Target, a MORN repeat variant from Fusobacterium: MSFEKRVIDFREVMFKDNELFTGIYYEYHENGLDKYECSYRDGLKHGMEWMFDEYGMAIEVRTYKKGEMTTFEEYYPSGALKQKIELKDEMKNGIEMAFEENHNILYYGLNKDDKRYGEWQFYKNGKLEKYVSYKNGEIIGEEKVEY

Starting design, a 76-residue minibinder: MNQTLERFATRIELKLKSVNPDVRLAAVDRRPDGTVVLYVARDGKFYRAEMPWSELVAANALPDEEFAAKILEKLQ

Folding the sequences together gives this model.
């Protein structure tokens, strides 16, 4: 017996040889390239979780601290960053940003408990188009950039 | 994503924070054409600095305050 996931206190906990796992867990595609890689500490995800396509390119990357996801990143097949989101308590909390495959940023902003707040920046064709200010998820102002 | 780039980004953020602790390095985008874009969050606002990768690497050899000043000067 090698690896086993058990549910303890409503959380998935990884065991190796009936002990709490600390280390890196790997899975592979049929072609031998990495498919999945996840770091564990004391049976909980801690550090990086990587998902790869059949060509060796990362498609999703997540970070964890003591079993809690703290960041989520998604990538285009080309390897370009598509989206980055920070999380706390299973809610969006912190930075959120997204990109076109050509590396043009689409937007940047902050969340608190799944709600937008502060000044968000929106881009069109790689060019800053407008600022939108949010308070508790509601729009409180908007300013278009003139060129 | 490159694990080497991720460690480099972590060091860059630490240097920026040594001069301004409210700074966050939101992302680093290394483009195929040899340029790099640093996305920096400061005081609830979002900025970017774009430069050749070689320039960023060379700047990283500077003292932390000089490095940070160089990057912060490029923010737009």
């Amino acid at each position: 017996m090698s690896f086993e996931k058990r549910v303890i206190d409503f959380r998935e906990v990884m065991f190796k040889d009936n002990e709490l796992f600390t280390g890196i867990y790997y899975e592979y595609h049929e072609n031998g390239l990495d498919k999945y890689e996840c770091s564990y500490r004391d049976g909980l995800k801690h550090g990086m979780e990587w998902m790869f396509d059949e060509y060796g390119m990362a498609i999703e990357v997540r970070t964890y601290k003591k079993g809690e996801m703290t960041t989520f990143e998604e990538y285009y097949p080309s390897g370009a960053l598509k989206q980055k989101i920070e999380l706390k308590d299973e809610m969006k909390n912190g930075i959120e940003m997204a990109f076109e495959e050509n590396h043009n940023i689409l937007y940047y902003g902050l969340n608190k408990d799944d709600k937008r707040y502060g000044e968000w920046q929106f881009y069109k064709n790689g060019k800053l188009e407008k600022y939108v200010s949010y308070k508790n998820g509601e729009i409180i102002g908007e300013e278009k950039v003139e060129y | 994503m490159n694990q080497t780039l991720e460690r480099f980004a972590t060091r860059i953020e630490l240097k920026l924070k040594s001069v301004n602790p409210d700074v966050r390095l939101a992302a680093v985008d290394r483009r195929p054409d040899g340029t790099v874009v640093l996305y920096v969050a400061r005081d609830g606002k979002f900025y970017r600095a774009e430069m050749p990768w070689s320039e960023l690497v060379a700047a990283n050899a500077l003292p932390d305050e000089e490095f940070a000043a160089k990057i912060l000067e490029k923010l737009q």

The site lay mostly on the target's strands, where aromatic and aliphatic side chains such as W50, I95, M97, F99 and Y108 mixed with the charged E37, K84 and E86. Target loops added H103 and I105. The binder met this surface with its N-terminus, first helix and three strands. All structures and effects on binding described here are computed predictions, not measurements.

## Variant 1: F46Y

Binder F46, in the third strand, rested against target Y108 and made a backbone hydrogen bond to target Q121. Carrying F46Y, the modelled complex appeared far less stable than the starting one. The binder could not be placed reliably. Perhaps the added hydroxyl was hard to accommodate in these largely nonpolar surroundings.

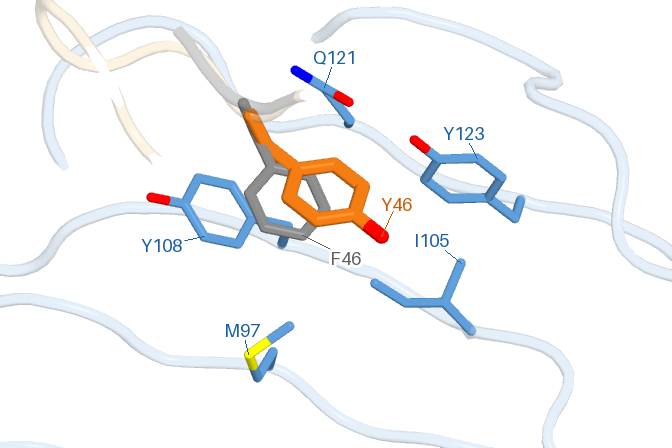
F46Y near target M97, I105, Y108 and Q121, with the old side chain gray, the new one orange and target residues blue. Throughout, dashed lines are the polar contacts of just the one model drawn; some don't hold up in repeat predictions, and the text doesn't count them.

## Variant 2: A27E+P32L

Binder A27, in the first strand, touched target M97, and P32, in the following loop, touched target H103. Together, A27E+P32L greatly worsened predicted binding. No dependable pose emerged. A carboxylate against methionine is a plausible cost, but its effect could not be separated from that of losing the proline.

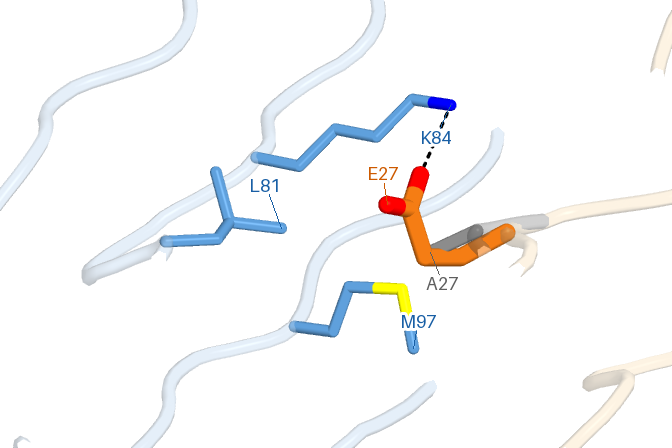
A27E with target L81, K84 and M97.

## Variant 3: F46T

This change put a small, polar side chain in place of the binder ring beside target Y108. With F46T, the complex was expected to be much less stable. Its geometry was uncertain, but threonine probably could not cover the surface that phenylalanine had.

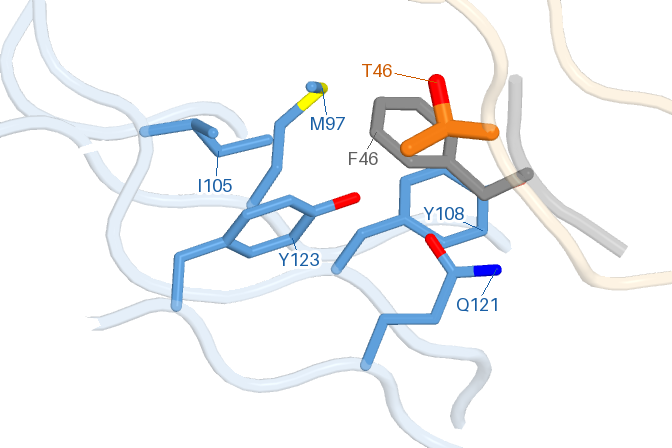
F46T with target M97, I105, Y108 and Q121.

## Variant 4: P32F

The binder's loop proline, which leaned on target H103, became phenylalanine. With P32F, predicted affinity fell. No new contacts could be assigned with confidence. Proline restricts the backbone, so it may have held the loop in a shape suited to H103.

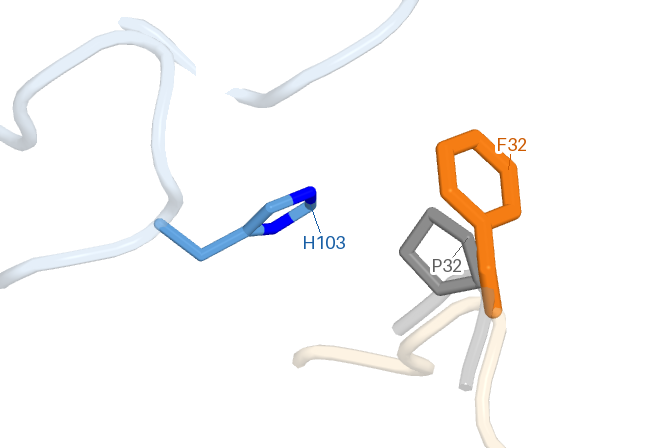
P32F beside target H103.

## Variant 5: R24H

Binder R24, in the first strand, formed a salt bridge with target E86 and lay against target I95. Introducing R24H left predicted binding about the same, and the change was not kept. H24 hydrogen-bonded to E86 and touched both E86 and I95, which apparently made up for the lost ion pair.

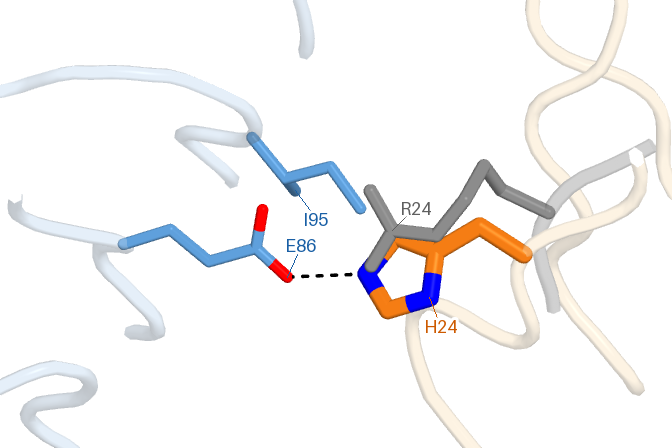
R24H with target E86 and I95.

## Variant 6: M1W+R48W

The binder's N-terminal M1 sat against target Y75, while R48, in the third strand, grazed target G126. The complex bearing M1W+R48W was predicted to be looser than the starting one. Its arrangement was unresolved, and either bulky indole could have been responsible.

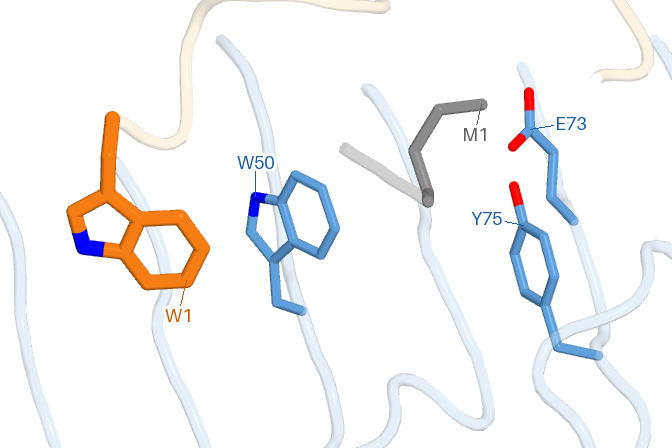
M1W laid onto the earlier design's pose, with target W50, E73 and Y75.

## Variant 7: P32R

Here a long, positive side chain replaced the binder proline next to target H103. Carrying P32R, the modelled complex appeared less stable. It yielded no trustworthy pose. That both an aromatic and a charged replacement fell short suggested that the loss of proline itself mattered.

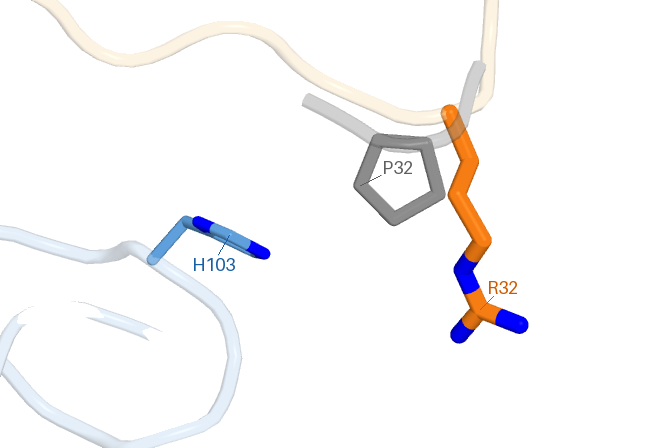
P32R beside target H103.

## Variant 8: K45Q+R48E

Binder K45 and R48, both in the third strand, only brushed target E119 and G126, respectively. K45Q+R48E sharply worsened computed binding. The binder had no clear placement, and such faint original contacts did not explain the loss. The shift toward negative charge may have been unfavorable near the target's acidic residues.

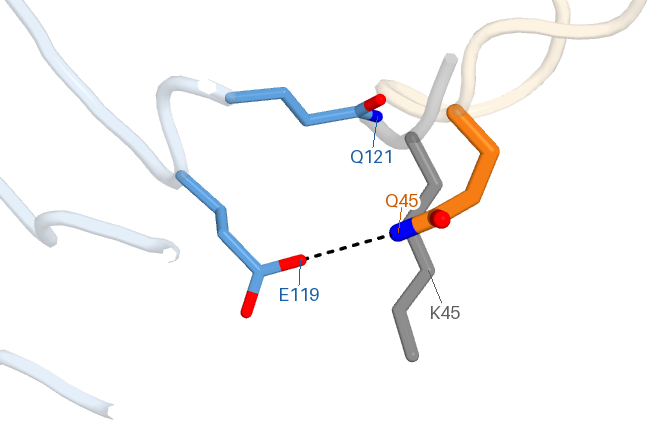
K45Q with target E119 and Q121.

## Variant 9: N2S+Q3K

Binder N2, in the N-terminal loop, had no lasting target contact, while Q3, in the first helix, rested on target W50. With N2S+Q3K, the complex was expected to be more stable, and this became the best design so far, on which the next variants were built.

K3 kept the W50 contact and added a salt bridge to target E37. S2 lightly touched W50, and binder M1 gained a backbone-to-backbone hydrogen bond with target G79. Lysine plausibly suited this spot because its methylenes can lie on an indole while its amine reaches an acid, although neither change was tested alone.

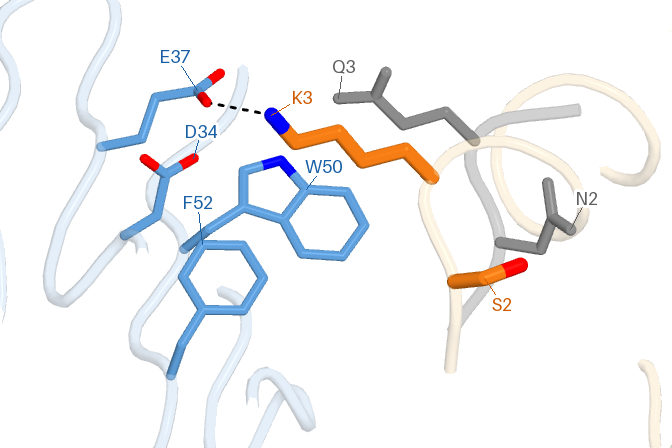
N2S+Q3K with target D34, E37, W50 and F52.

## Variant 10: L25E

Binder L25, in the first strand, made only glancing contact with target K84. With L25E, predicted affinity fell steeply from that of the best design so far. No reliable pose was found, and the K84 contact did not account for the drop. Leucine may instead have supported the binder's own fold.

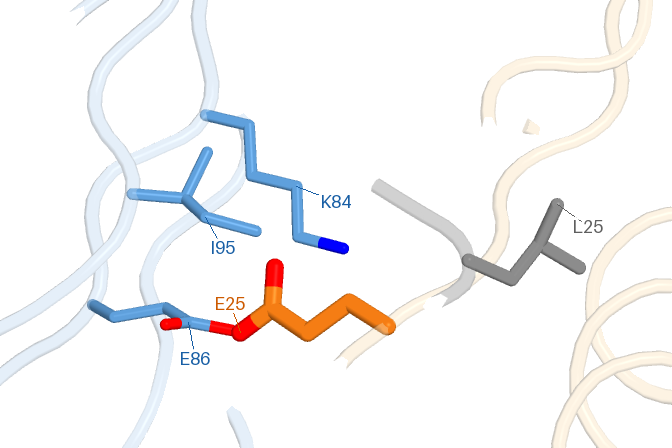
L25E laid onto the earlier design's pose, with target K84, E86 and I95.

## Variant 11: D29W

Binder D29, in the first strand, lay against target H103 and hydrogen-bonded to it. Introducing D29W lowered predicted binding substantially. The new contacts were indeterminate. Tryptophan is much larger and cannot accept a hydrogen bond as a carboxylate does, so it probably disrupted the pairing with H103.

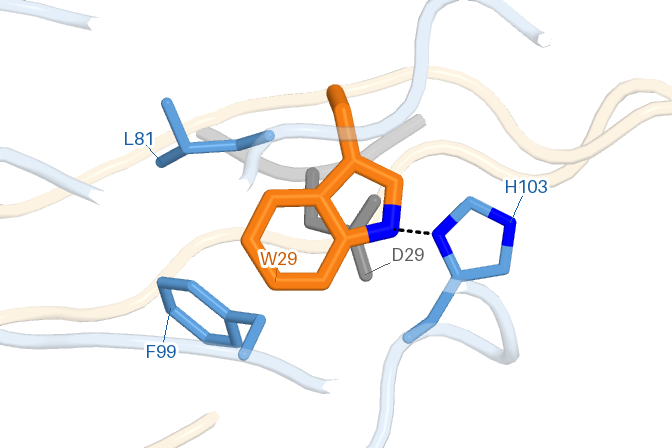
D29W with target L81, F99 and H103.

## Variant 12: D29L+G44F

Binder D29, the partner of target H103, was changed along with G44, a loop residue that just reached target L110. The complex bearing D29L+G44F was predicted to be far looser. L29 lay against target L81 and F99 instead of H103, and F44 rested on L110. The new nonpolar contacts may not have repaid the lost hydrogen bond, though a cost from F44 could not be excluded.

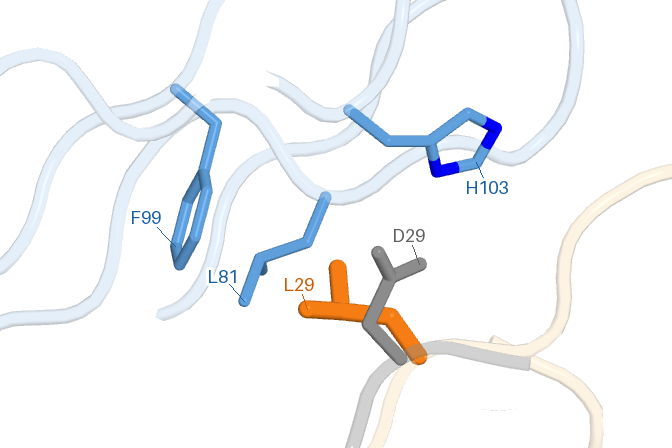
D29L with target L81, F99 and H103.

## Variant 13: K45D

In the best design so far, binder K45 had no persistent contact with the target. Carrying K45D, the modelled complex appeared less stable. D45 made no lasting contact either, so contacts did not explain the result. Added negative charge or aspartate's poor fit to a strand might have contributed.

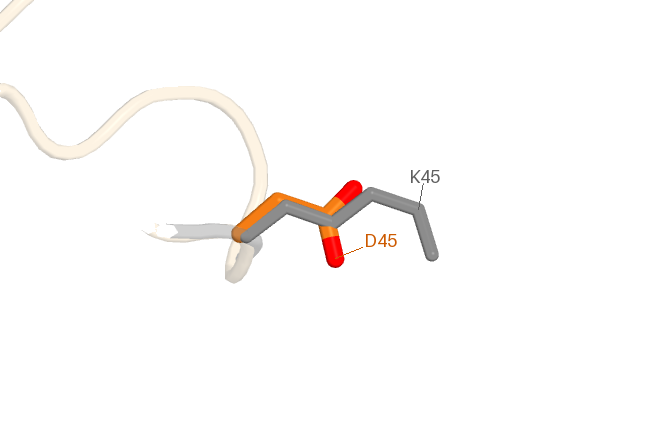
K45D, with no target residue close enough to be drawn.

## Variant 14: L25A+F46V

Binder L25 skimmed target K84, and F46 by now nestled against target M97, I105 and Y108. L25A+F46V, which shortened both side chains, greatly worsened predicted binding. The pose was uncertain. Lost hydrophobic packing, within the binder or at the interface, was a reasonable explanation, but neither change could be singled out.

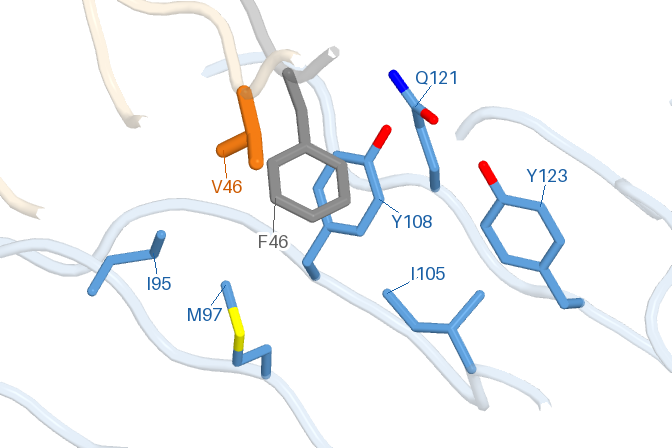
F46V with target I95, M97, I105 and Y108.

## Variant 15: A27F+Y39R

Binder A27 touched target M97, while Y39, in the second strand, covered target M97, F99 and I105. With A27F+Y39R, the complex was expected to be much less stable. No convincing placement resulted. Crowding at position 27, a charge on the hydrophobic patch, or both could have been the cause.

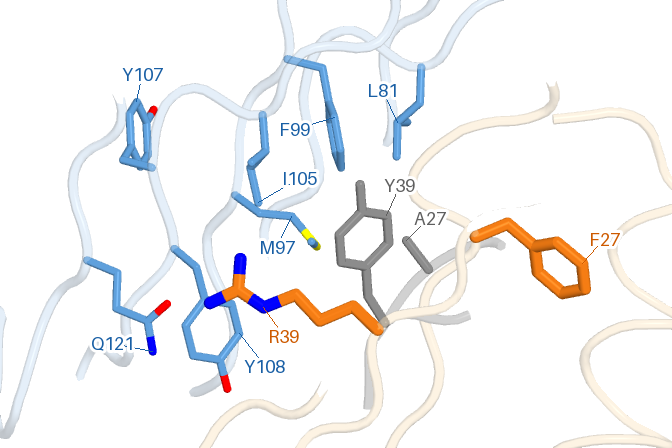
A27F+Y39R laid onto the earlier design's pose, with target M97, F99, I105 and Y108.

## Variant 16: G44Y

The binder's loop glycine, in marginal contact with target L110, became tyrosine. With G44Y, predicted affinity stayed about where it was, and glycine was retained. Y44 settled against L110, so there seemed to be room for a ring but little to gain from one. This hinted that D29L had been the costlier part of variant 12.

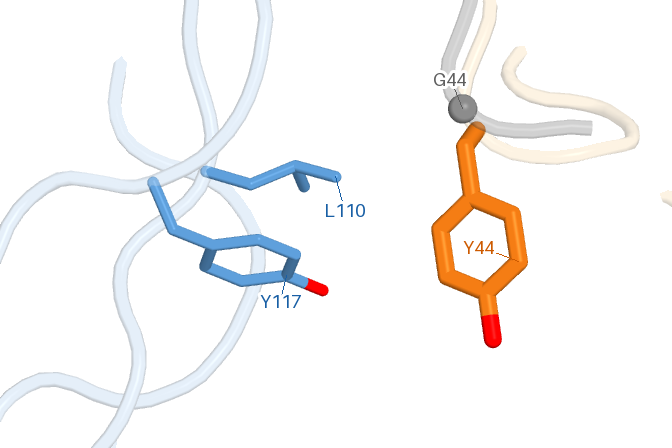
G44Y with target L110 and Y117.

## Variant 17: A41L

Binder A41, in the second strand, scarcely reached target I95 and Y108. Introducing A41L raised predicted binding by a large margin, and the change joined N2S+Q3K in the best design so far. L41 packed against I95. The longer nonpolar side chain probably filled space that alanine had left open.

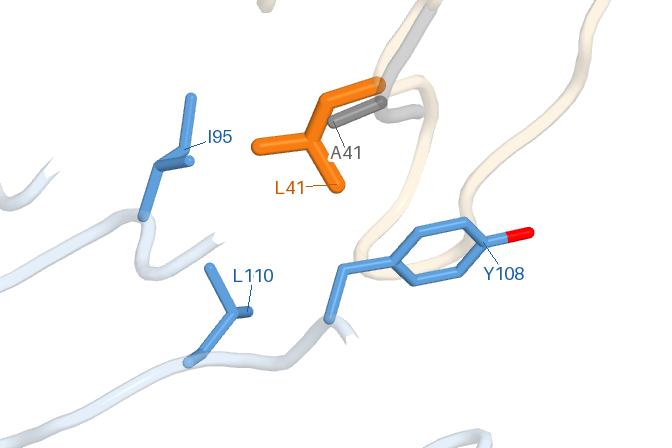
A41L with target I95, Y108 and L110.

## Variant 18: E6G

Binder E6, in the first helix, lay across target M48 and W50. The complex bearing E6G was predicted to be looser than with the best design so far. G6 had no sustained target contact. Removing the side chain likely cost packing, and glycine may also have weakened the helix.

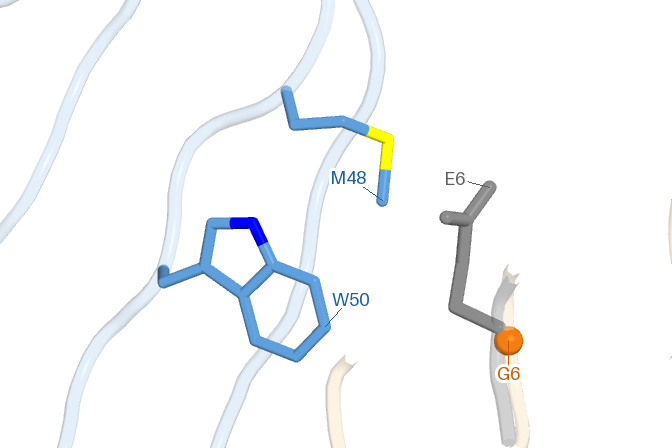
E6G with target M48 and W50.

## The resulting design

The best design overall carried N2S+Q3K+A41L and was predicted to bind far better than the start, with a confidently modelled interface.

Its sequence: MSKTLERFATRIELKLKSVNPDVRLAAVDRRPDGTVVLYVLRDGKFYRAEMPWSELVAANALPDEEFAAKILEKLQ

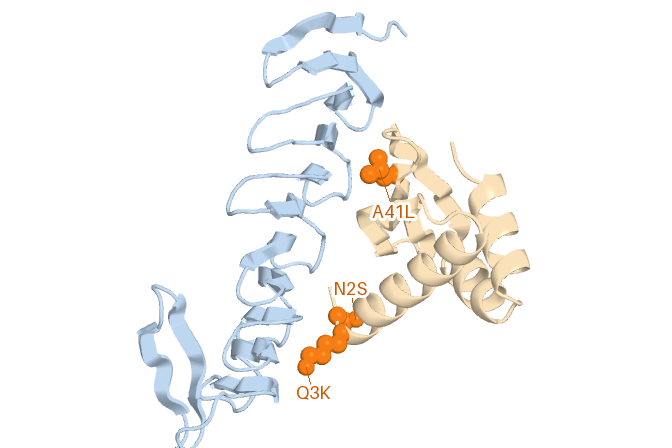
The whole final complex, with the target pale blue, the binder pale orange and the side chains changed by N2S+Q3K+A41L as orange spheres.

## What this target wants from a binder

The predictions favored close hydrophobic cover of the target's strands. In the final model, binder Y39 spanned target M97, F99, I105 and Y108, binder F46 met target I95, Y108, G109 and L110, and the small binder A27 sat against target M97. Extending binder position 41 to leucine, against target I95, gave the clearest gain. Position 46 preferred phenylalanine to tyrosine or threonine, whereas the evidence for keeping A27 and Y39 came only from paired changes.

Around that core, the predictions favored matched polar partners. Binder D29 hydrogen-bonded to target H103, with binder R31 and P32 against the same residue, and the binder's A26 backbone bonded to target K84. Either arginine or histidine at binder position 24 served target E86. At the N-terminal end, the favored design laid the long side chains of M1, K3 and E6 on target W50, with the lysine also reaching target E37.

The predictions argued against replacing binder P32, putting hydrophobic residues at position 29, or using glycine at position 6. Every variant that added an acid, at binder position 25, 27, 45 or 48, fared worse, though those at 27 and 48 came with a second change. Faint contact did not make a position safe to alter, as L25 and K45 showed, and an added ring at position 44 brought no predicted benefit.